Nanobody mutations against a bacterial CoA-binding domain protein

A tryptophan ends the chain of this target, a bacterial CoA-binding domain-containing protein, and offers a binder a broad aromatic surface. The site around it is made of loops and parts of helices, and the binder is a nanobody of 114 residues. All structures and changes in binding here are computed, and none has been measured.

Target sequence: MIPHNIQEKEIALVGVSEREEKYGYKIFRDLIKHNFNVKGINPRDGVILGRKIYKTLRGLESVPDLVITVVPHQVTERVVDDCKKMGVREIWMQPGSESEAAIKNAEDFGIRVTHNACFMVHYGIW

Starting nanobody: QVQLVESGGGLVQAGGSLRLSCAASGSISNVILMGWYRQAPGKQRELVAAIILDIVIEYADSVKGRFTLSRDNAKNTVYLQMNSLKPEDTAVYYCNVMSDYDYWGQGTQVTVSS

Predicted starting complex, target first:
Amino acid sequence: MIPHNIQEKEIALVGVSEREEKYGYKIFRDLIKHNFNVKGINPRDGVILGRKIYKTLRGLESVPDLVITVVPHQVTERVVDDCKKMGVREIWMQPGSESEAAIKNAEDFGIRVTHNACFMVHYGIW
Amino acid sequence: QVQLVESGGGLVQAGGSLRLSCAASGSISNVILMGWYRQAPGKQRELVAAIILDIVIEYADSVKGRFTLSRDNAKNTVYLQMNSLKPEDTAVYYCNVMSDYDYWGQGTQVTVSS
């Protein structure tokens, strides 16, 4: 069962993809299917699964409650900087998306970090 | 068309051990998740253990410390070592591979007697 409190959070998913075989596509699709409040972030903006894709985190209309990264660790390091600037308080770095530097920087900024865990599996979506 | 073949299920006494195997009949591209789910009569299918991107292993809280998920060097076979089995572990266990296509095995019965 998916807890109500996580479903109601505004989630920004960084690294969505239009290609159906990609990890970021599958995560986005299944978060939408399970009624999560999710916004997709990709520098190649557009529309995926009928949803507007935002070019940057700072392009969002509000500060998300949770940022999930599904990008290479170098990009995650930049996302952490954006989270600090925006006042994001929690980041979830998907398997393959984390680095020691990204984790340390987020923690130094007072951002709660989850890593070495899959959001989709943890919440029983997968 | 790839098939997943499970083996290793059976009847065992509480406290005993079983080892489940799942072998793929061919190559699978872009594997995101490999693991085991289980379904007991009248209940929903639930995750037991999974390897994500060959990086992270996740376990259900109810099996943590008792079950160990592993792969062989060829990465064609995934194993679930189940120790300290309890009657509540009784279920059909399904192998799952999430990739370009979502593959499921036919299931193998595990029955733990008290």

Numbering runs sequentially along each chain and follows no antibody scheme. In the starting model, the nanobody's I32, L33, Y37 and M98 gather around that tryptophan, W126, while its CDR2 lies across the target's P95, N116, A117, C118 and V121. Each mutation is made in the nanobody and compared with the working design, the best one so far.

I55 in CDR2 only grazes the target's P95 and G96. Does I55R leave binding intact?

Prediction: Yes, and it improves it. The arginine rests against G96, probably because its longer side chain reaches further, and its positive charge suits a loop that carries the target's E98. I55R enters the working design.

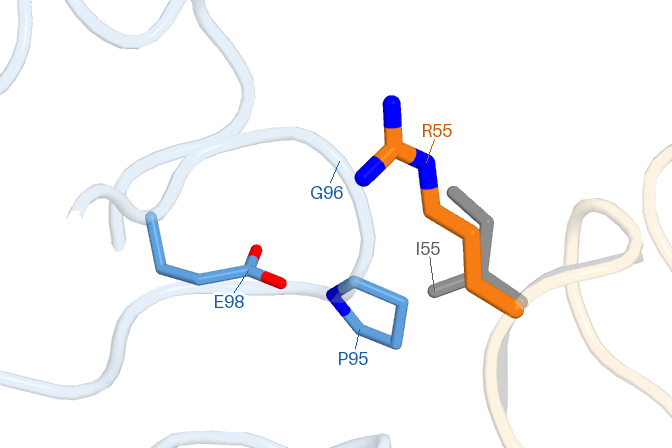
I55R beside the target's P95, G96 and E98, with the old side chain in gray, the new one in orange and target residues in blue. Here and below, any dashes link polar atoms that lie close in one sampled model; some don't hold up in repeat predictions, and the text doesn't count them.

S99 in CDR3 hydrogen bonds through its backbone to the target's K26. A quick check on S99G: gain, loss, or wash?

Prediction: A wash. Glycine makes the same backbone bond, which suggests that the serine side chain adds little. The working design stays as it is.

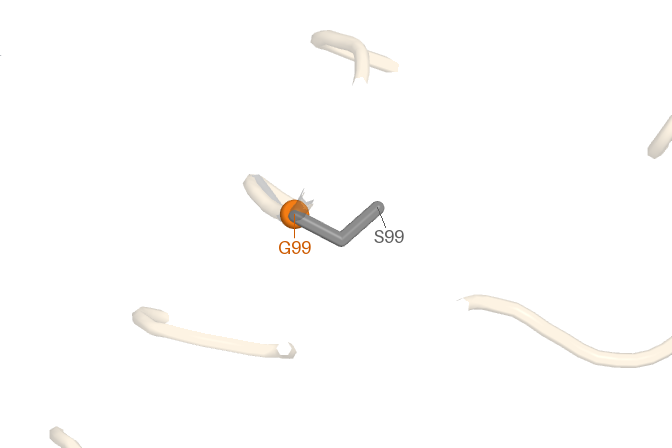
S99G, with no target residue near enough to draw.

R55 lies against the target's G96. I only have budget for variants that improve binding, so does R55T qualify?

Prediction: It doesn't; binding goes down. Threonine loses G96 and only brushes P95. Short and branched like the original isoleucine, it seems unable to reach far enough.

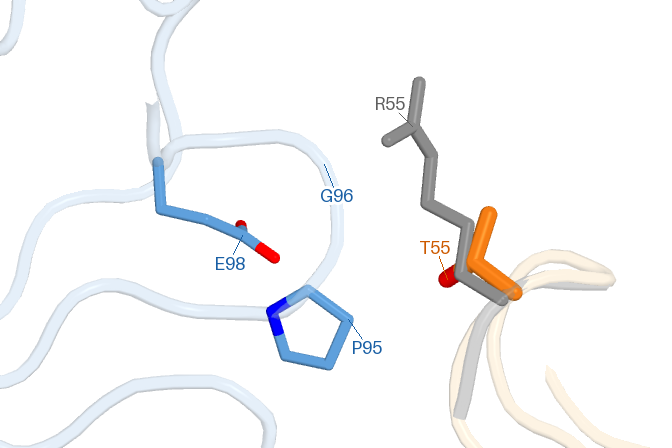
R55T with the target's P95, G96 and E98.

S99 meets the target's K26 through its backbone. Could you tell me how binding shifts, if at all, with S99A?

Prediction: It shifts upward. The backbone bond remains, and elsewhere the nanobody's R55 now forms a salt bridge with the target's E98. Alanine may steady CDR3 better than glycine or serine, though its own contacts don't explain the gain. The working design now carries I55R and S99A.

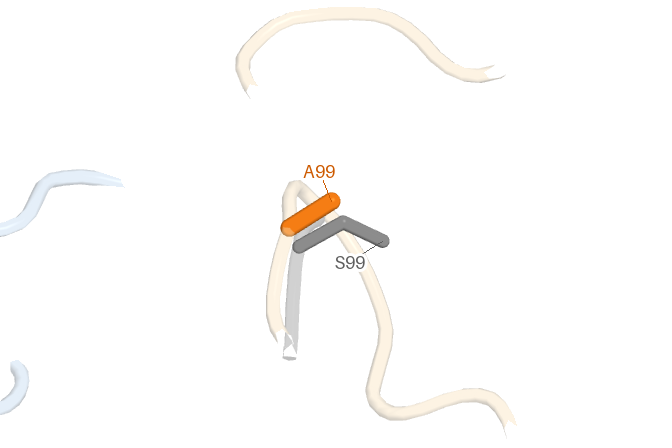
S99A, with no target residue within drawing range.

A99 holds the backbone bond to the target's K26. Is A99Q worth synthesizing if my goal is tighter binding?

Prediction: No, it probably binds worse. That bond survives, but the neighboring D100 leaves the target's E21 and makes its own backbone bond to K26. The longer side chain appears to rearrange CDR3 without finding a partner.

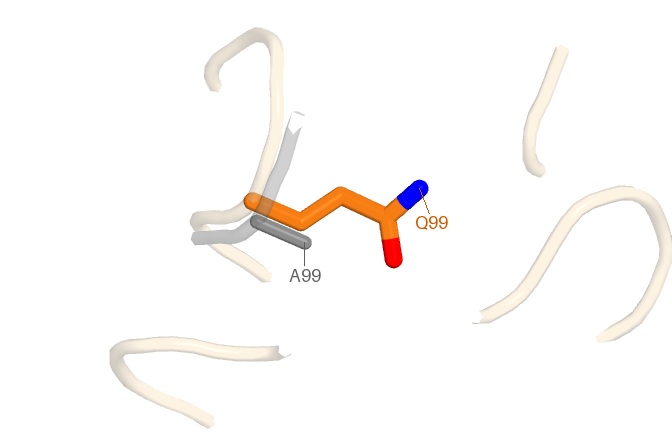
A99Q, shown without target residues because none is close enough.

Should I expect A99V, at that same backbone contact with the target's K26, to leave binding intact or change it?

Prediction: Change it, much for the worse. Valine keeps the bond and D100 again trades E21 for K26, but M98 also slips off K26 and R55 loses its salt bridge. The nanobody's Y37 gains a hydrogen bond to the target's W126 backbone, evidently too little to compensate. A branched side chain may distort a loop that accommodates only small ones.

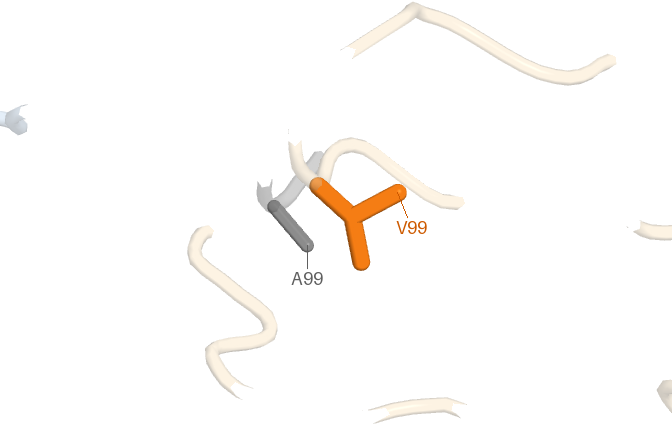
A99V, with no target residue close enough to appear.

L33 in CDR1 leans on the target's W126. Does L33I leave binding intact?

Prediction: No, it impairs binding. Isoleucine still touches W126, and Y37 bonds to the W126 backbone, but the nanobody's I32, L47 and D100 lose the target's W126, V121 and E21, respectively. Moving the branch closer to the backbone probably changes how the whole nanobody sits.

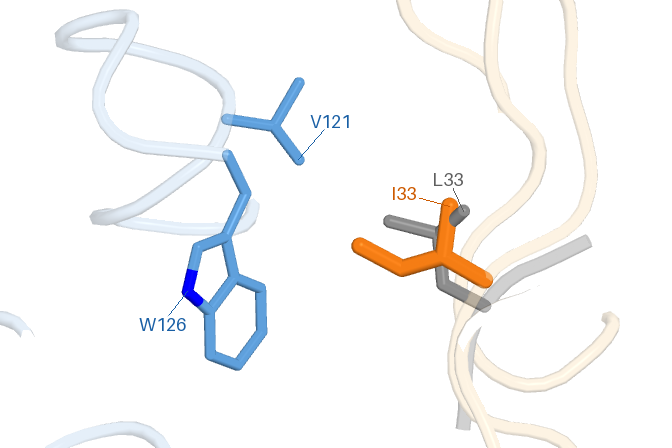
L33I with the target's V121 and W126.

R55 touches the target's G96 and pairs with its E98. Is R55P a gain, a loss, or a wash?

Prediction: A large loss. Proline makes no lasting contact with the target, although Y37 picks up the bond to the W126 backbone. Proline has neither reach nor charge, and its ring may also strain CDR2.

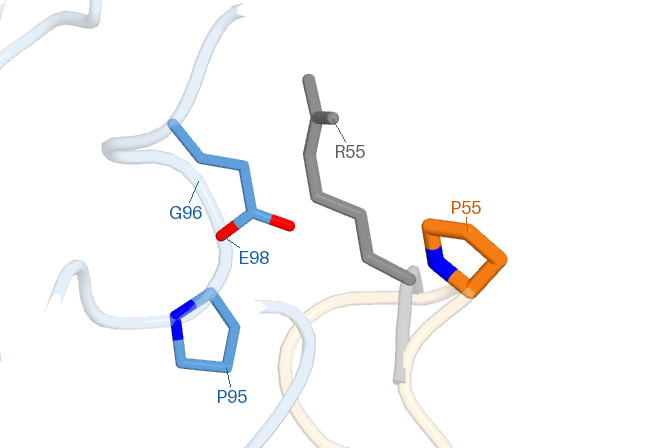
R55P near the target's P95, G96 and E98.

R55N replaces the same arginine, with its hold on the target's G96 and E98. Does it qualify for a budget reserved for improved binders?

Prediction: It doesn't; binding falls sharply. Asparagine finds no stable partner, and the Y37 bond to W126 appears again without rescuing the design. A short, neutral polar group seems a poor substitute for a long, charged one.

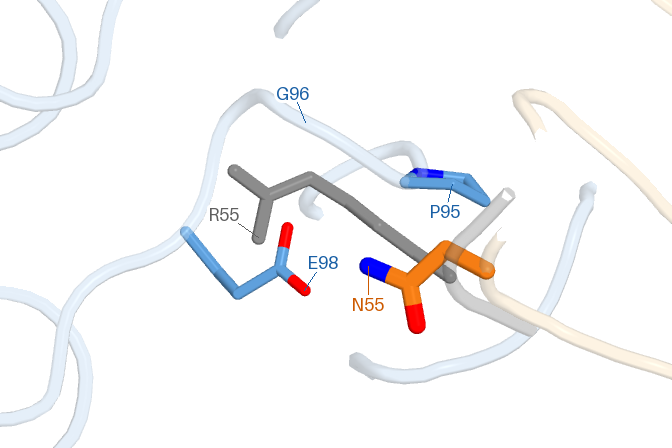
R55N alongside the target's P95, G96 and E98.

I32 in CDR1 sits against the target's Y23, K26 and W126. How does binding shift, if at all, with I32L?

Prediction: It shifts downward. Leucine keeps Y23 and K26 but lets go of W126, and the nanobody's L53 comes away from the target's P95. The two side chains are equally large and similarly hydrophobic, so shape is the likely cause.

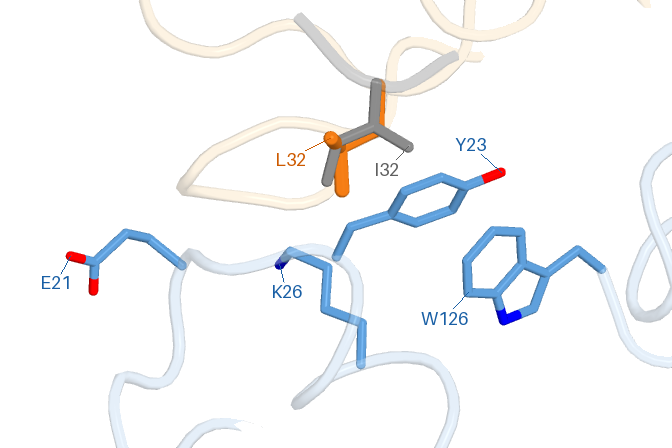
I32L among the target's E21, Y23, K26 and W126.

V56 in CDR2 contacts the target's P95 and N116. Is V56F worth making for tighter binding?

Prediction: No, it probably binds far worse. Phenylalanine touches the same residues, but the nanobody's R55 loses the target's G96 and I32 loses W126. The ring may prop the surfaces apart where valine lets them close.

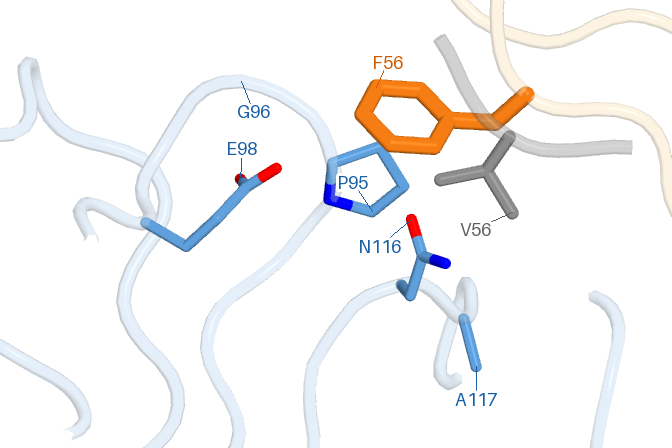
V56F with the target's P95, G96, E98, N116 and A117.

L33 rests on the target's W126. Should I expect L33W to preserve binding or change it?

Prediction: Change it, greatly for the worse. The model gives no trustworthy placement for this variant, so its contacts cannot be read. Plausibly there is no room for another bulky ring beside W126.

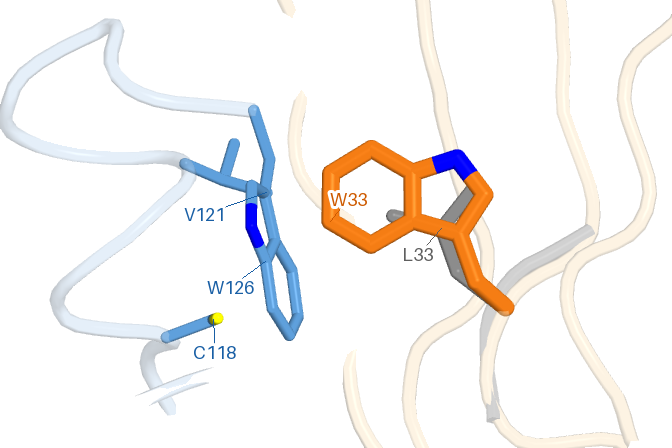
L33W laid onto the earlier design's pose, with the target's C118, V121 and W126.

I52 in CDR2 nestles among the target's P95, C118 and V121. Does I52F leave binding intact?

Prediction: No, it impairs binding severely. Phenylalanine retains those partners, while the nanobody's I32 parts from the target's W126 and L53 from P95. Isoleucine probably fills this space already, so added bulk displaces other contacts.

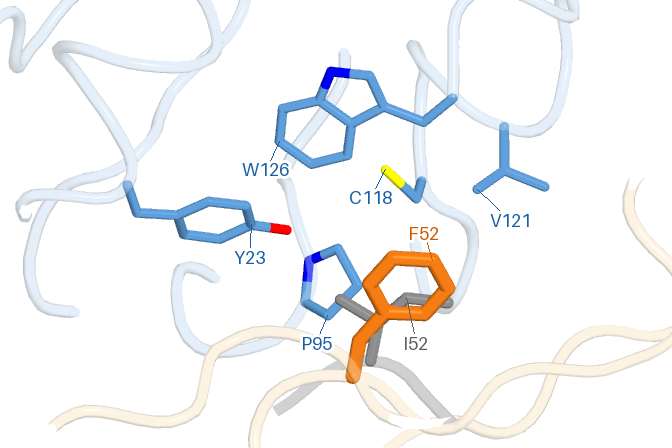
I52F surrounded by the target's Y23, P95, C118, V121 and W126.

R55 lies along the target's G96 and forms the salt bridge with E98. A quick check on R55M: gain, loss, or wash?

Prediction: A heavy loss. Methionine is long enough to keep G96, and Y37 bonds to the W126 backbone, but the salt bridge is gone. Length alone seems insufficient, which points to the importance of arginine's charged tip.

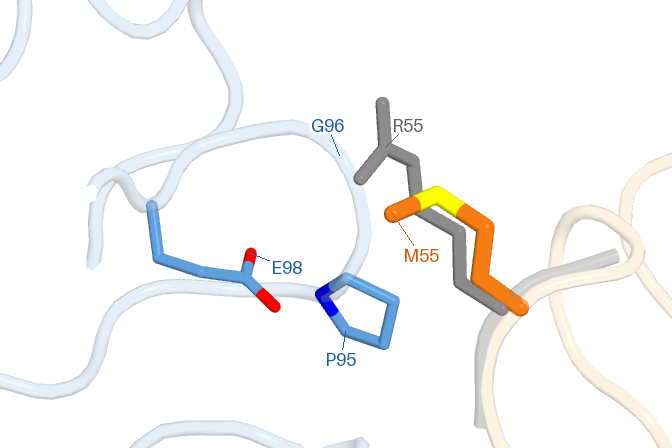
R55M next to the target's P95, G96 and E98.

V56 lies against the target's P95 and N116. If I can pay only for variants that bind better, does V56E qualify?

Prediction: It doesn't; binding goes down a long way. Glutamate keeps those contacts but brings a negative charge close to the target's E98. Repulsion is a likely cost, as is partly burying a charge where a hydrophobic group sat.

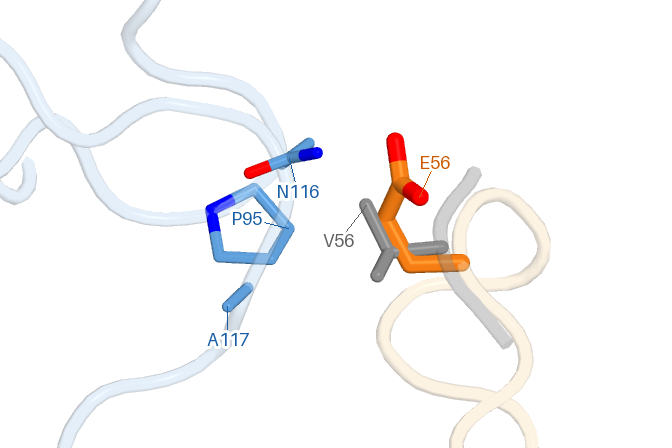
V56E with the target's P95, N116 and A117.

V56I adds a single carbon to the side chain that meets the target's P95 and N116. Could you tell me whether binding shifts?

Prediction: It shifts downward. Isoleucine keeps both and also reaches the target's A117, so the contacts alone don't explain the decline. Taken with phenylalanine and glutamate, it suggests little room for anything larger than valine.

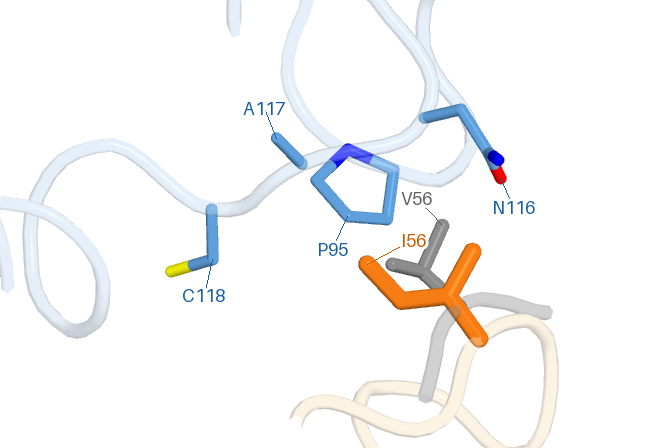
V56I beside the target's P95, N116, A117 and C118.

R55 engages the target's G96 and E98. Is R55S worth synthesizing if I want tighter binding?

Prediction: No, it probably binds much worse. Serine gives up both and only skims P95. It lacks the combination of length and positive charge that apparently sets arginine apart from every other residue tried here.

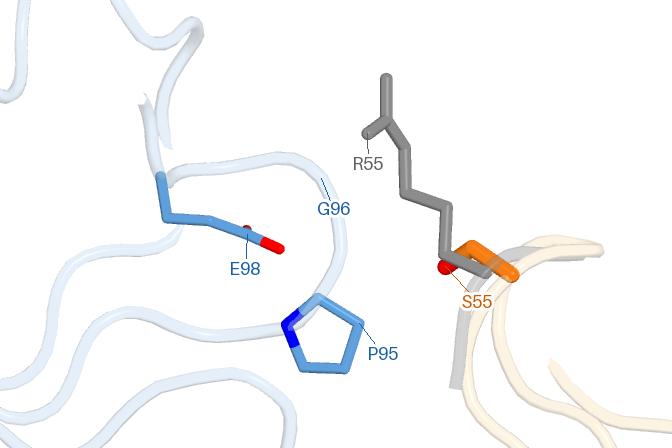
R55S shown with the target's P95, G96 and E98.

E58 in CDR2 hydrogen bonds to the backbone of the target's C118 and touches V121. Should I expect E58M to leave binding intact or change it?

Prediction: Change it, for the better. Methionine gives up the hydrogen bond and settles against the target's A117, C118, V121 and H122. This patch is largely nonpolar, so a flexible hydrophobic chain probably suits it better than a carboxylate that must shed water. E58M joins the working design.

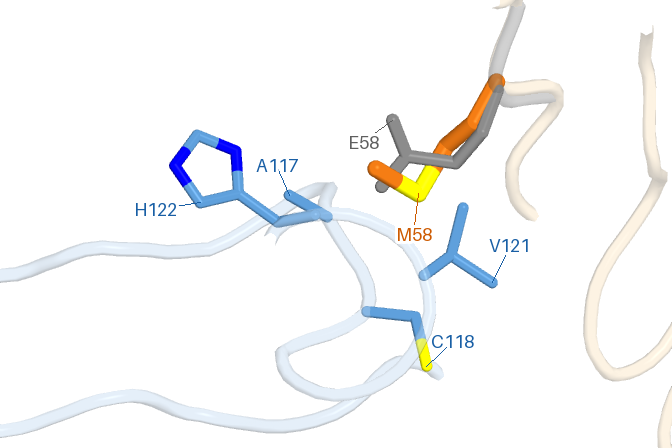
E58M with the target's A117, C118, V121 and H122.

The best design overall carries I55R, E58M and S99A. It is predicted to bind far better than the starting nanobody, and its interface is modelled with confidence.

Final nanobody: QVQLVESGGGLVQAGGSLRLSCAASGSISNVILMGWYRQAPGKQRELVAAIILDRVIMYADSVKGRFTLSRDNAKNTVYLQMNSLKPEDTAVYYCNVMADYDYWGQGTQVTVSS

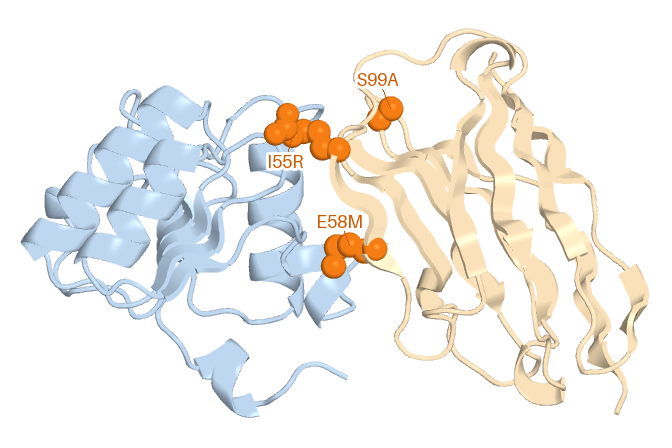
The whole final complex, with the target in pale blue, the nanobody in pale orange and the side chains that differ from the start as orange spheres.

So what does this target want from a binder? The predictions favor a closely fitted hydrophobic surface with a positive charge beside it. The target's W126 is covered by the nanobody's I32, Y37, L47 and M98, with I32 also reaching Y23 and K26. Isoleucine is preferred at binder position 32 and leucine at 33, although L33 makes no direct contact in the final model.

In CDR2, the predictions favor isoleucine at 52 against the target's P95 and C118, compact valine at 56 against P95 and N116, and methionine at 58 across A117, C118, V121 and H122. Position 55 does best with arginine, long enough to lie on the target's G96 and charged to pair with E98. In CDR3, position 99 meets the target's K26 through its backbone and does best with alanine.

The predictions argue against aromatic bulk at binder positions 33, 52 and 56, negative charge near the target's E98, short or neutral residues at 55, and side chains larger than alanine or serine at 99. Even swaps between leucine and isoleucine deserve caution, and an added contact or hydrogen bond is no guarantee of better predicted binding.